Minibinder design against a ubiquinol-cytochrome c chaperone domain

The target is a ubiquinol-cytochrome c chaperone domain-containing protein from Pseudomonadota.

Target sequence: MAAGSRVVFRRKSAEDKFADAFYLRTAEQARLPELFDTCGIPDTLDGRFDALALHAALAIDRLRREPDGGRLAQAFFDAMFRHLDVTLRELGAQDLGVGRRIKIMAEGLHGRSLAYREALAGGPTPLAEVLRRNAYGGRPPVAAAVSRLEAYVGQYAKRLADTPRNDLMK

Starting binder sequence: MYEKLASMNEEDKKENAKELIREALEEGMSFEEILALFKSHGYTSFVTEEKLKEYYDEVIKES

Predicted complex (target, then binder):
Amino acid sequence: MAAGSRVVFRRKSAEDKFADAFYLRTAEQARLPELFDTCGIPDTLDGRFDALALHAALAIDRLRREPDGGRLAQAFFDAMFRHLDVTLRELGAQDLGVGRRIKIMAEGLHGRSLAYREALAGGPTPLAEVLRRNAYGGRPPVAAAVSRLEAYVGQYAKRLADTPRNDLMK
Amino acid sequence: MYEKLASMNEEDKKENAKELIREALEEGMSFEEILALFKSHGYTSFVTEEKLKEYYDEVIKES
């Protein structure tokens, strides 16, 4: 290593590169048309964000099962909001500014992640109710749509669980 | 950001929410507008709507 050279150590670790790639794959999954047509998530800005947040919560839950799951979940969370910050700035000025909106969204995702995790672990609130509260952009869904989203979530969560760590971003 | 959120106790969450409410009020938002913004950004999964109403009332009393 060259003497006197100063390099920013945390530009891109292997964990950061993995988390970024896994986030991009997660975001692609959250855009599947069936979420909006069959599962009934509104195809609006709010509904698209709710779909993304649902998938991010499932991804974070999957990562937390790894030996270094806290660090991987941190890296994924940071990757997600780095990408959303760019998106919000490209959309233009809003009330409270981009930074505060990101903070509100990030705090909301933390709450959603806990709610989805508890429901999937058999906690007292049924998954269907957590989905009704969090996945439909504040619009009341029909019961059949919630059932289909619940089935989708179970299948996707199982797929994540069955996927080796090094294949999650593929 | 994630580690900080994971370590927040209930008092930290309350003061954090009240600060966000104060900032929104300074921008001229009504409580209805504040609640709508927080709901659309998923915040009510972190601090319930009922608690947000309670914290808003406290902020108003303190001003």

Each effect reported here is computed from a predicted structure of the complex, and nothing is measured.

1. If the binder is given phenylalanine in place of Glu3, it will likely bind the target far worse. Glu3, in helix 1, makes a backbone hydrogen bond to target Gln74, and the variant has no reliable placement on the target. A backbone bond need not depend on the side chain, so the cost may lie in putting an aromatic ring where a charged group sits comfortably.

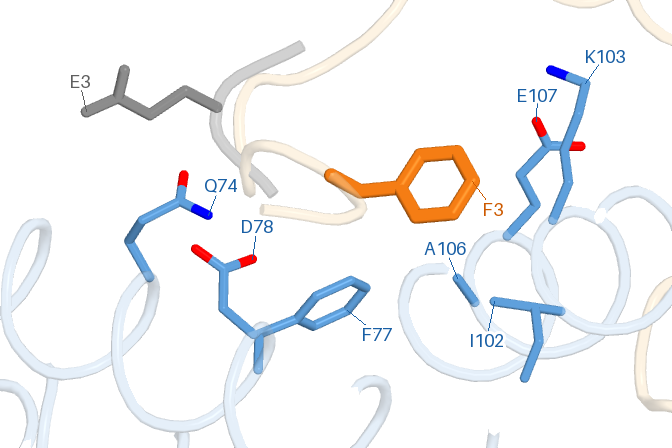
Phenylalanine (orange) in place of Glu3 (gray), overlaid on the earlier pose, with target Gln74, Phe77 and Asp78 in blue. These views use one predicted model apiece and draw its polar contacts as dashes; only those that persist from model to model count as bonds in the text.

2. With tryptophan in place of Glu23, the target is predicted to be engaged far worse than by the running best, still the starting design. From helix 2, Glu23 lies against target Arg100 and forms a salt bridge with it. The bulky, neutral indole cannot pair with that charge, which may be why no clear binding mode emerges.

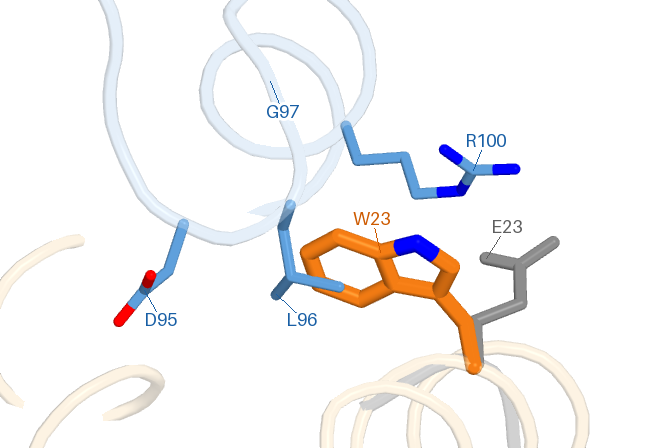
Tryptophan in place of Glu23, overlaid on the earlier pose beside target Leu96 and Arg100.

3. The variant has threonine in place of Ala24; predicted binding is diminished. This helix 2 position rests on target Leu96 with either side chain. Binder Tyr2 even gains a backbone hydrogen bond to target Gln74, and binder Glu27 a salt bridge to target Arg100. The contacts do not explain the decline, though a branched side chain may fit this helical site less well.

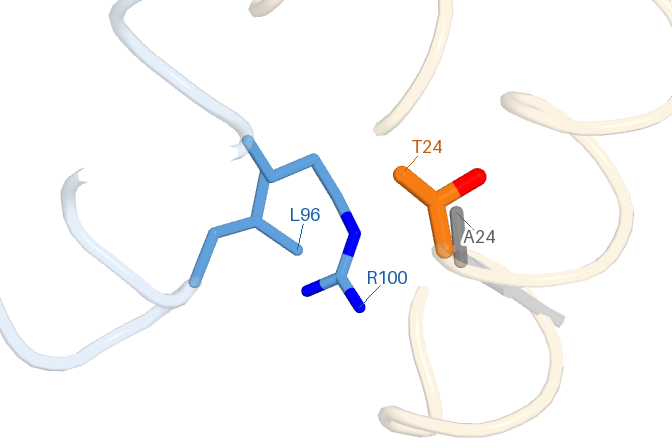
Threonine in place of Ala24, with target Leu96 and Arg100.

4. Next to the running best, the variant with methionine in place of Glu27 and lysine in place of Tyr43 is expected to bind far worse. Glu27, in helix 2, touches target Leu96 and hydrogen-bonds to its backbone. Tyr43, in a loop, covers target Ile104 and Glu107 and hydrogen-bonds to the latter. The variant's placement is uncertain, and losing either the carboxylate or the ring could be responsible.

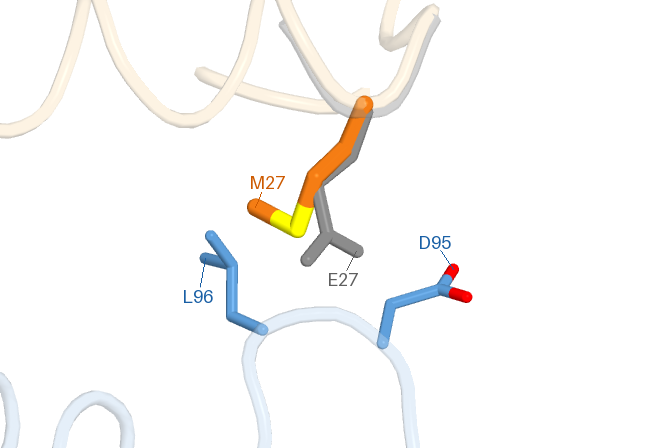
Methionine in place of Glu27, overlaid on the earlier pose beside target Asp95 and Leu96.

5. If the binder takes on leucine in place of both Tyr2 and Asn16, and isoleucine in place of His41, its engagement with the target will likely be greatly impaired. Tyr2 sits against target Ile60, Ala73, Gln74 and Phe77. Asn16 hydrogen-bonds to target Lys103 and Glu107, and His41 to target Arg101. Aliphatic side chains cannot make such bonds, but with three helices altered and no dependable complex, the cause stays open.

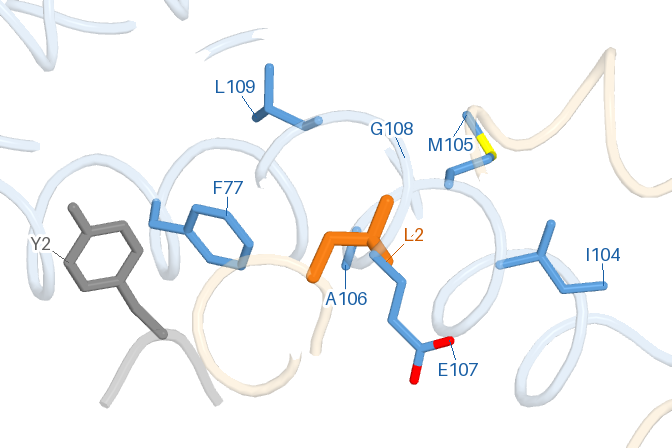
Leucine in place of Tyr2, overlaid on the earlier pose, with target Phe77, Ala106 and Glu107.

6. In terms of binding the target, aspartate in place of Leu37 presumably makes the binder far inferior to the running best. This helix 3 position trades nonpolar contact with target Leu96 for a salt bridge to target Arg100. Binder Glu27 also pairs with that arginine, while binder Glu23 loses hold of it. The new charge pairs apparently cannot make up for the missing leucine.

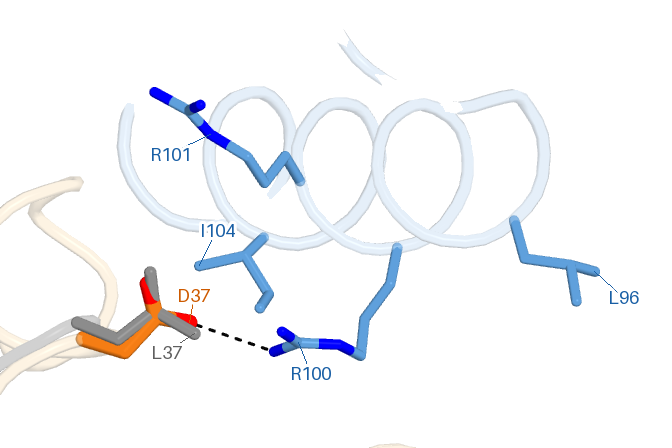
Aspartate in place of Leu37, with target Leu96, Arg100, Arg101 and Ile104.

7. If the binder is given asparagine in place of Met1, lysine in place of Leu20 and phenylalanine in place of His41, it will likely bind far worse. Met1 meets target Phe77 and Ala106, Leu20 meets target Lys103 and Ile104, and His41 lies against target Arg101, Ile104 and Met105. No convincing complex forms. Lysine beside a basic stretch is one possible cause, as is losing the methionine's packing or the histidine's hydrogen bond.

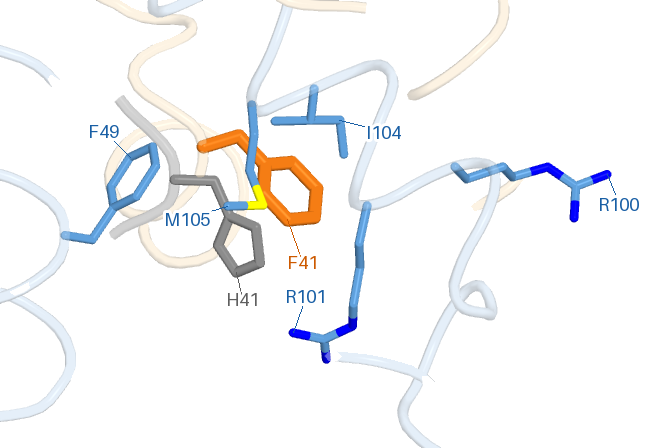
Phenylalanine in place of His41, overlaid on the earlier pose near target Arg101, Ile104 and Met105.

8. With leucine in place of Ala6 and asparagine in place of Ser45, the target is predicted to be engaged better than by the running best. In helix 1, Leu6 settles against target His110, which alanine only grazes. In the loop, Asn45 keeps serine's contacts with target Gly111 and Arg112 and its hydrogen bond to target Asn134. Binder His41 loses its hydrogen bond to target Arg101. The added packing may help, but neither swap is tested alone. Both are carried forward in the new running best.

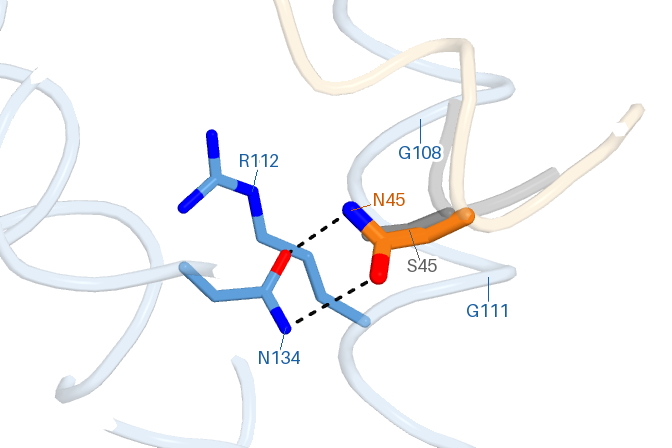
Asparagine in place of Ser45, with target Gly111, Arg112 and Asn134.

9. The variant has phenylalanine in place of Tyr2, asparagine in place of Leu37 and arginine in place of Ser40; predicted binding is sharply diminished. Tyr2 rests on target Ala73, Gln74 and Phe77, while the two helix 3 residues only brush the target. The new contacts are uncertain, so the lost tyrosine hydroxyl, the polar residue at position 37 and the positive charge near target Arg112 all remain suspects.

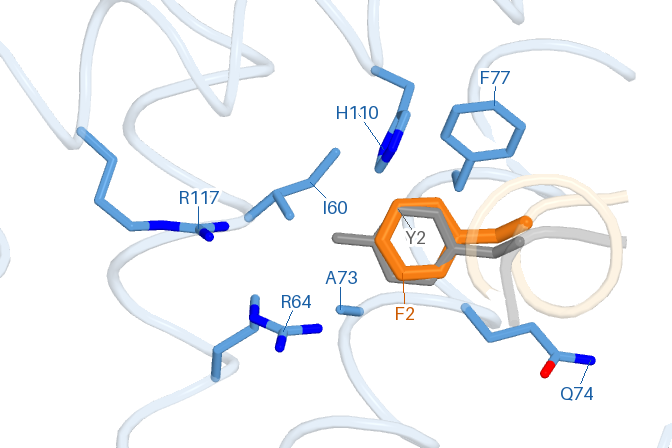
Phenylalanine in place of Tyr2, with target Arg64, Ala73, Gln74 and Phe77.

10. Next to the running best, the variant with isoleucine in place of Tyr43 is expected to bind far worse. The tyrosine spans target Ile104 and Glu107, and without it the binder has no well-defined position. Hydrophobicity alone seems insufficient here, and the ring's reach, flat face or hydroxyl probably matters.

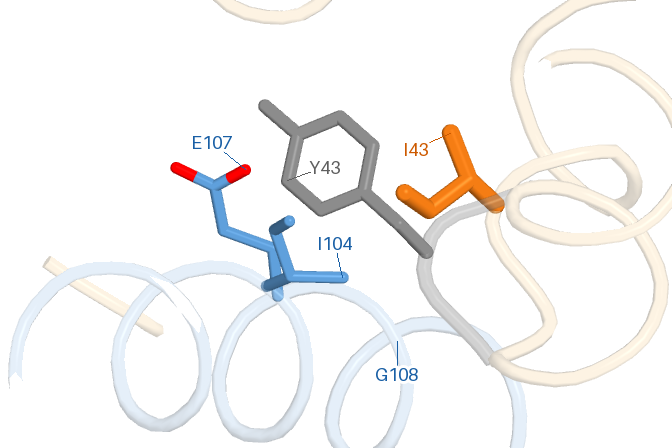
Isoleucine in place of Tyr43, with target Ile104, Glu107 and Gly108.

11. If the binder takes on arginine in place of Glu27, glutamate in place of Leu37 and serine in place of Glu62, its engagement will likely be severely impaired. Glu27 leans on target Leu96, Leu37 skims target Leu96, Arg101 and Ile104, and Glu62 in helix 4 has no lasting target contact. The variant cannot be placed reliably. A third polar replacement of Leu37 accompanies a large drop, suggesting a nonpolar preference, though this swap is not isolated.

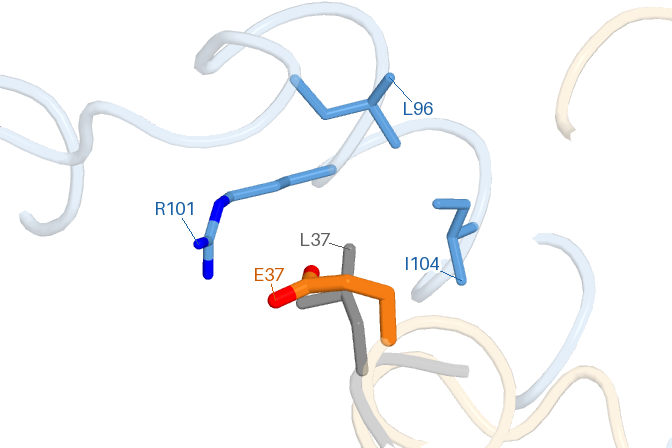
Glutamate in place of Leu37, overlaid on the earlier pose near target Leu96, Arg101 and Ile104.

12. In terms of binding the target, arginine in place of Glu23 with histidine in place of Phe46 presumably makes the binder far inferior to the running best. The first swap turns a salt bridge with target Arg100 into potential repulsion. The second puts a more polar ring where the loop presses on target Glu107 and His110. Either could account for the poorly defined complex.

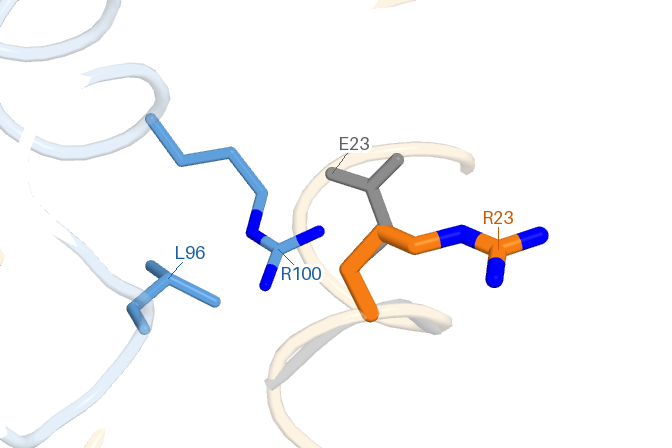
Arginine in place of Glu23, overlaid on the earlier pose beside target Leu96 and Arg100.

13. If the binder is given alanine in place of Leu5, glutamine in place of Asn16 and valine in place of Phe46, it will likely bind far worse. Leu5 and Phe46 both cover target Glu107 and His110, and Asn16 hydrogen-bonds to target Lys103 and Glu107. The variant's arrangement is doubtful. Shrinking two nonpolar side chains may hollow out their shared patch, and the longer amide may miss its partners.

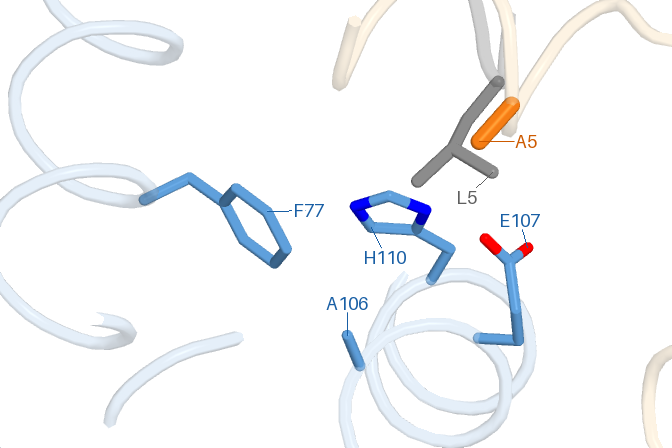
Alanine in place of Leu5, with target Phe77, Glu107 and His110.

14. With asparagine in place of Leu5, the target is predicted to be engaged far worse than by the running best. Leu5 reaches from helix 1 to target Phe77, Glu107 and His110, and this swap alone leaves no trustworthy binding mode. An amide is probably too polar to bury against the target's phenylalanine ring.

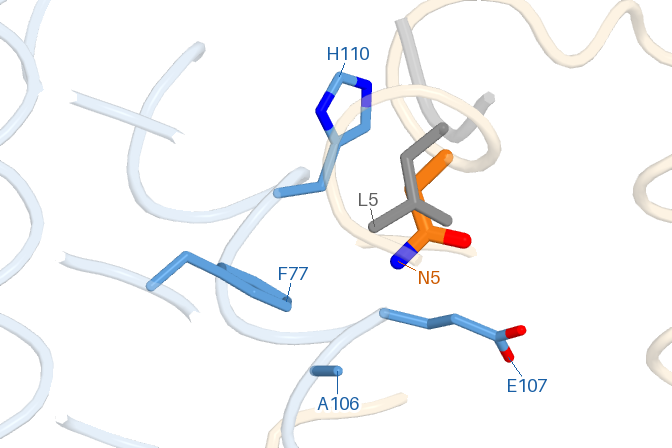
Asparagine in place of Leu5, with target Phe77, Ala106 and His110.

15. The variant has tyrosine in place of Gly42; predicted binding is greatly diminished. This loop glycine makes only glancing contact with target Gly108 and Arg112, and the variant finds no settled position. There may be no room for a ring, or the turn may need backbone angles that glycine adopts most easily.

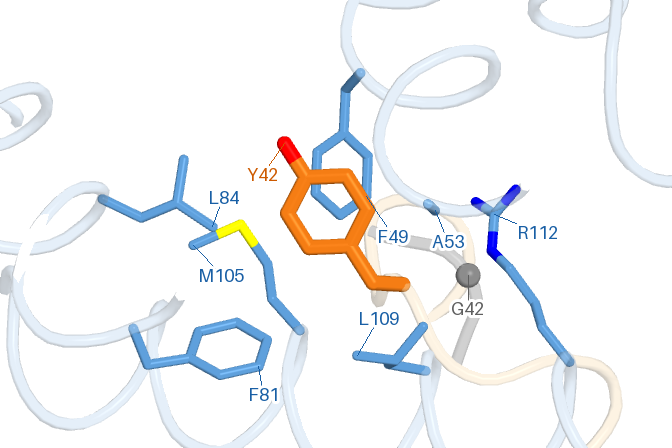
Tyrosine in place of Gly42, overlaid on the earlier pose, with target Phe49, Met105, Leu109 and Arg112.

16. Next to the running best, the variant with lysine in place of Glu15, glycine in place of Ala24 and glutamate in place of Met29 is expected to bind better. Position 15 has no persistent target contact either way, and Gly24 gives up packing against target Leu96. In the loop, Met29 hardly reaches target Asp95, whereas Glu29 forms a salt bridge with target Arg100, which binder Glu23 releases. Binder Leu20 gains contact with that arginine, and binder Leu37 with target Ile104. This rearrangement may explain the gain, but no single swap can be credited. All three join the running best.

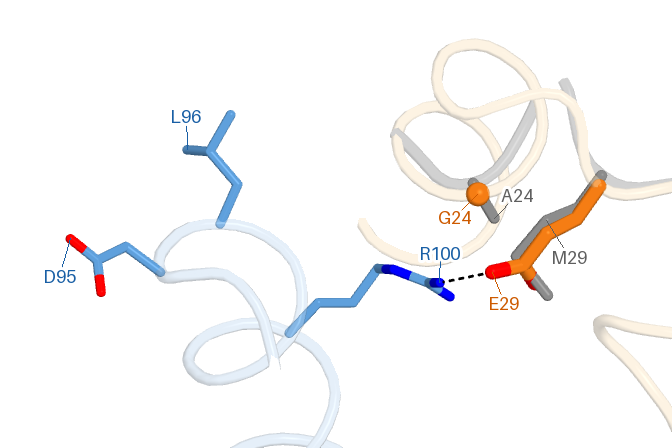
Glutamate in place of Met29 and glycine in place of Ala24, with target Asp95, Leu96 and Arg100.

17. If the binder takes on isoleucine in place of Leu5, its engagement with the target will likely be enhanced. Ile5 keeps the contacts with target Phe77, Glu107 and His110 and adds target Ala106. Size and hydrophobicity hardly change, so the different branching probably fits this patch more closely. The swap is carried forward.

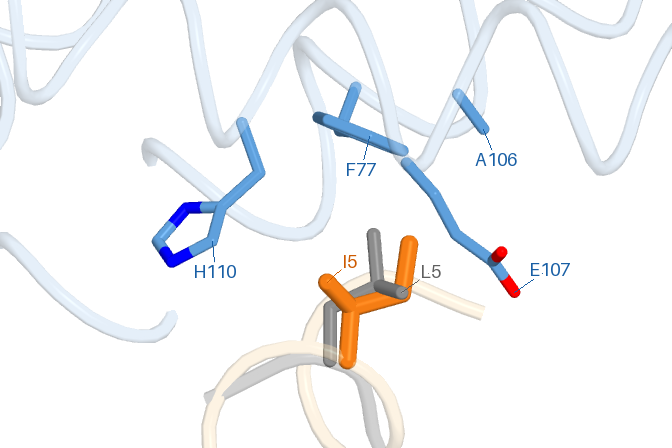
Isoleucine in place of Leu5, with target Phe77, Ala106, Glu107 and His110.

18. In terms of binding the target, alanine in place of Leu6 with serine in place of Asn45 presumably makes the binder far inferior to the running best. This undoes variant 8, shortening the side chains that meet target His110 and target Gly111, Arg112 and Asn134, and the complex becomes uncertain. The pair appears to matter still, though their separate shares remain unknown.

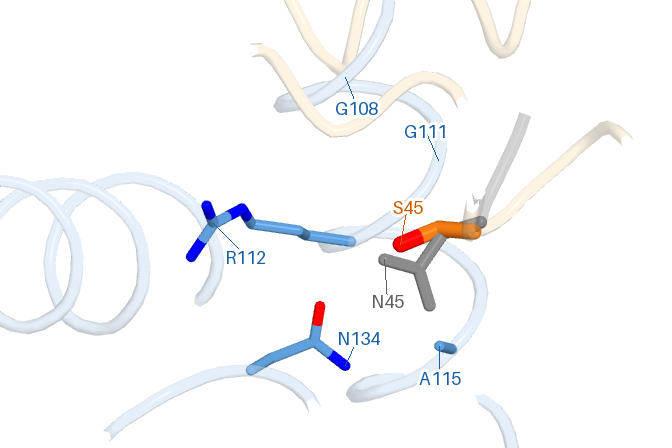
Serine in place of Asn45, overlaid on the earlier pose near target Gly111, Arg112 and Asn134.

The overall best is variant 17, which carries Ile5, Leu6, Lys15, Gly24, Glu29 and Asn45. Its interface is modelled with confidence, and it is predicted to bind far better than the starting design.

Final binder sequence: MYEKILSMNEEDKKKNAKELIREGLEEGESFEEILALFKSHGYTNFVTEEKLKEYYDEVIKES

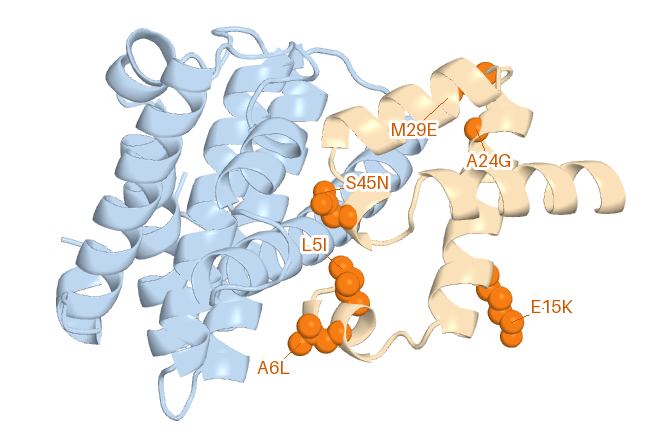
The final complex, with the target pale blue, the binder pale orange and side chains that differ from the start as orange spheres.

The predictions favor a binder that lays nonpolar side chains along the target's helical surface from Arg100 to Arg112 and onto target Phe77. In helix 1, that means tyrosine at position 2, isoleucine at 5 and leucine at 6, the last tested only together with Asn45. Binder Leu20, Leu37, Phe38, His41 and Tyr43 surround target Ile104, while binder Phe46 covers target Glu107 and His110. Hydrogen bonds run from binder Tyr2 to target Arg64, from binder Asn16 and Tyr43 to target Glu107, from binder His41 to target Arg101 and from binder Asn45 to target Asn134. Target Arg100 seems to want an acidic partner, here binder Glu29, although extra salt bridges to it do not ensure a gain.

The single swaps argue against a polar residue at binder position 5, an acid at 37, an aliphatic replacement for Tyr43, threonine at 24, and large aromatic rings at 3, 23 or 42.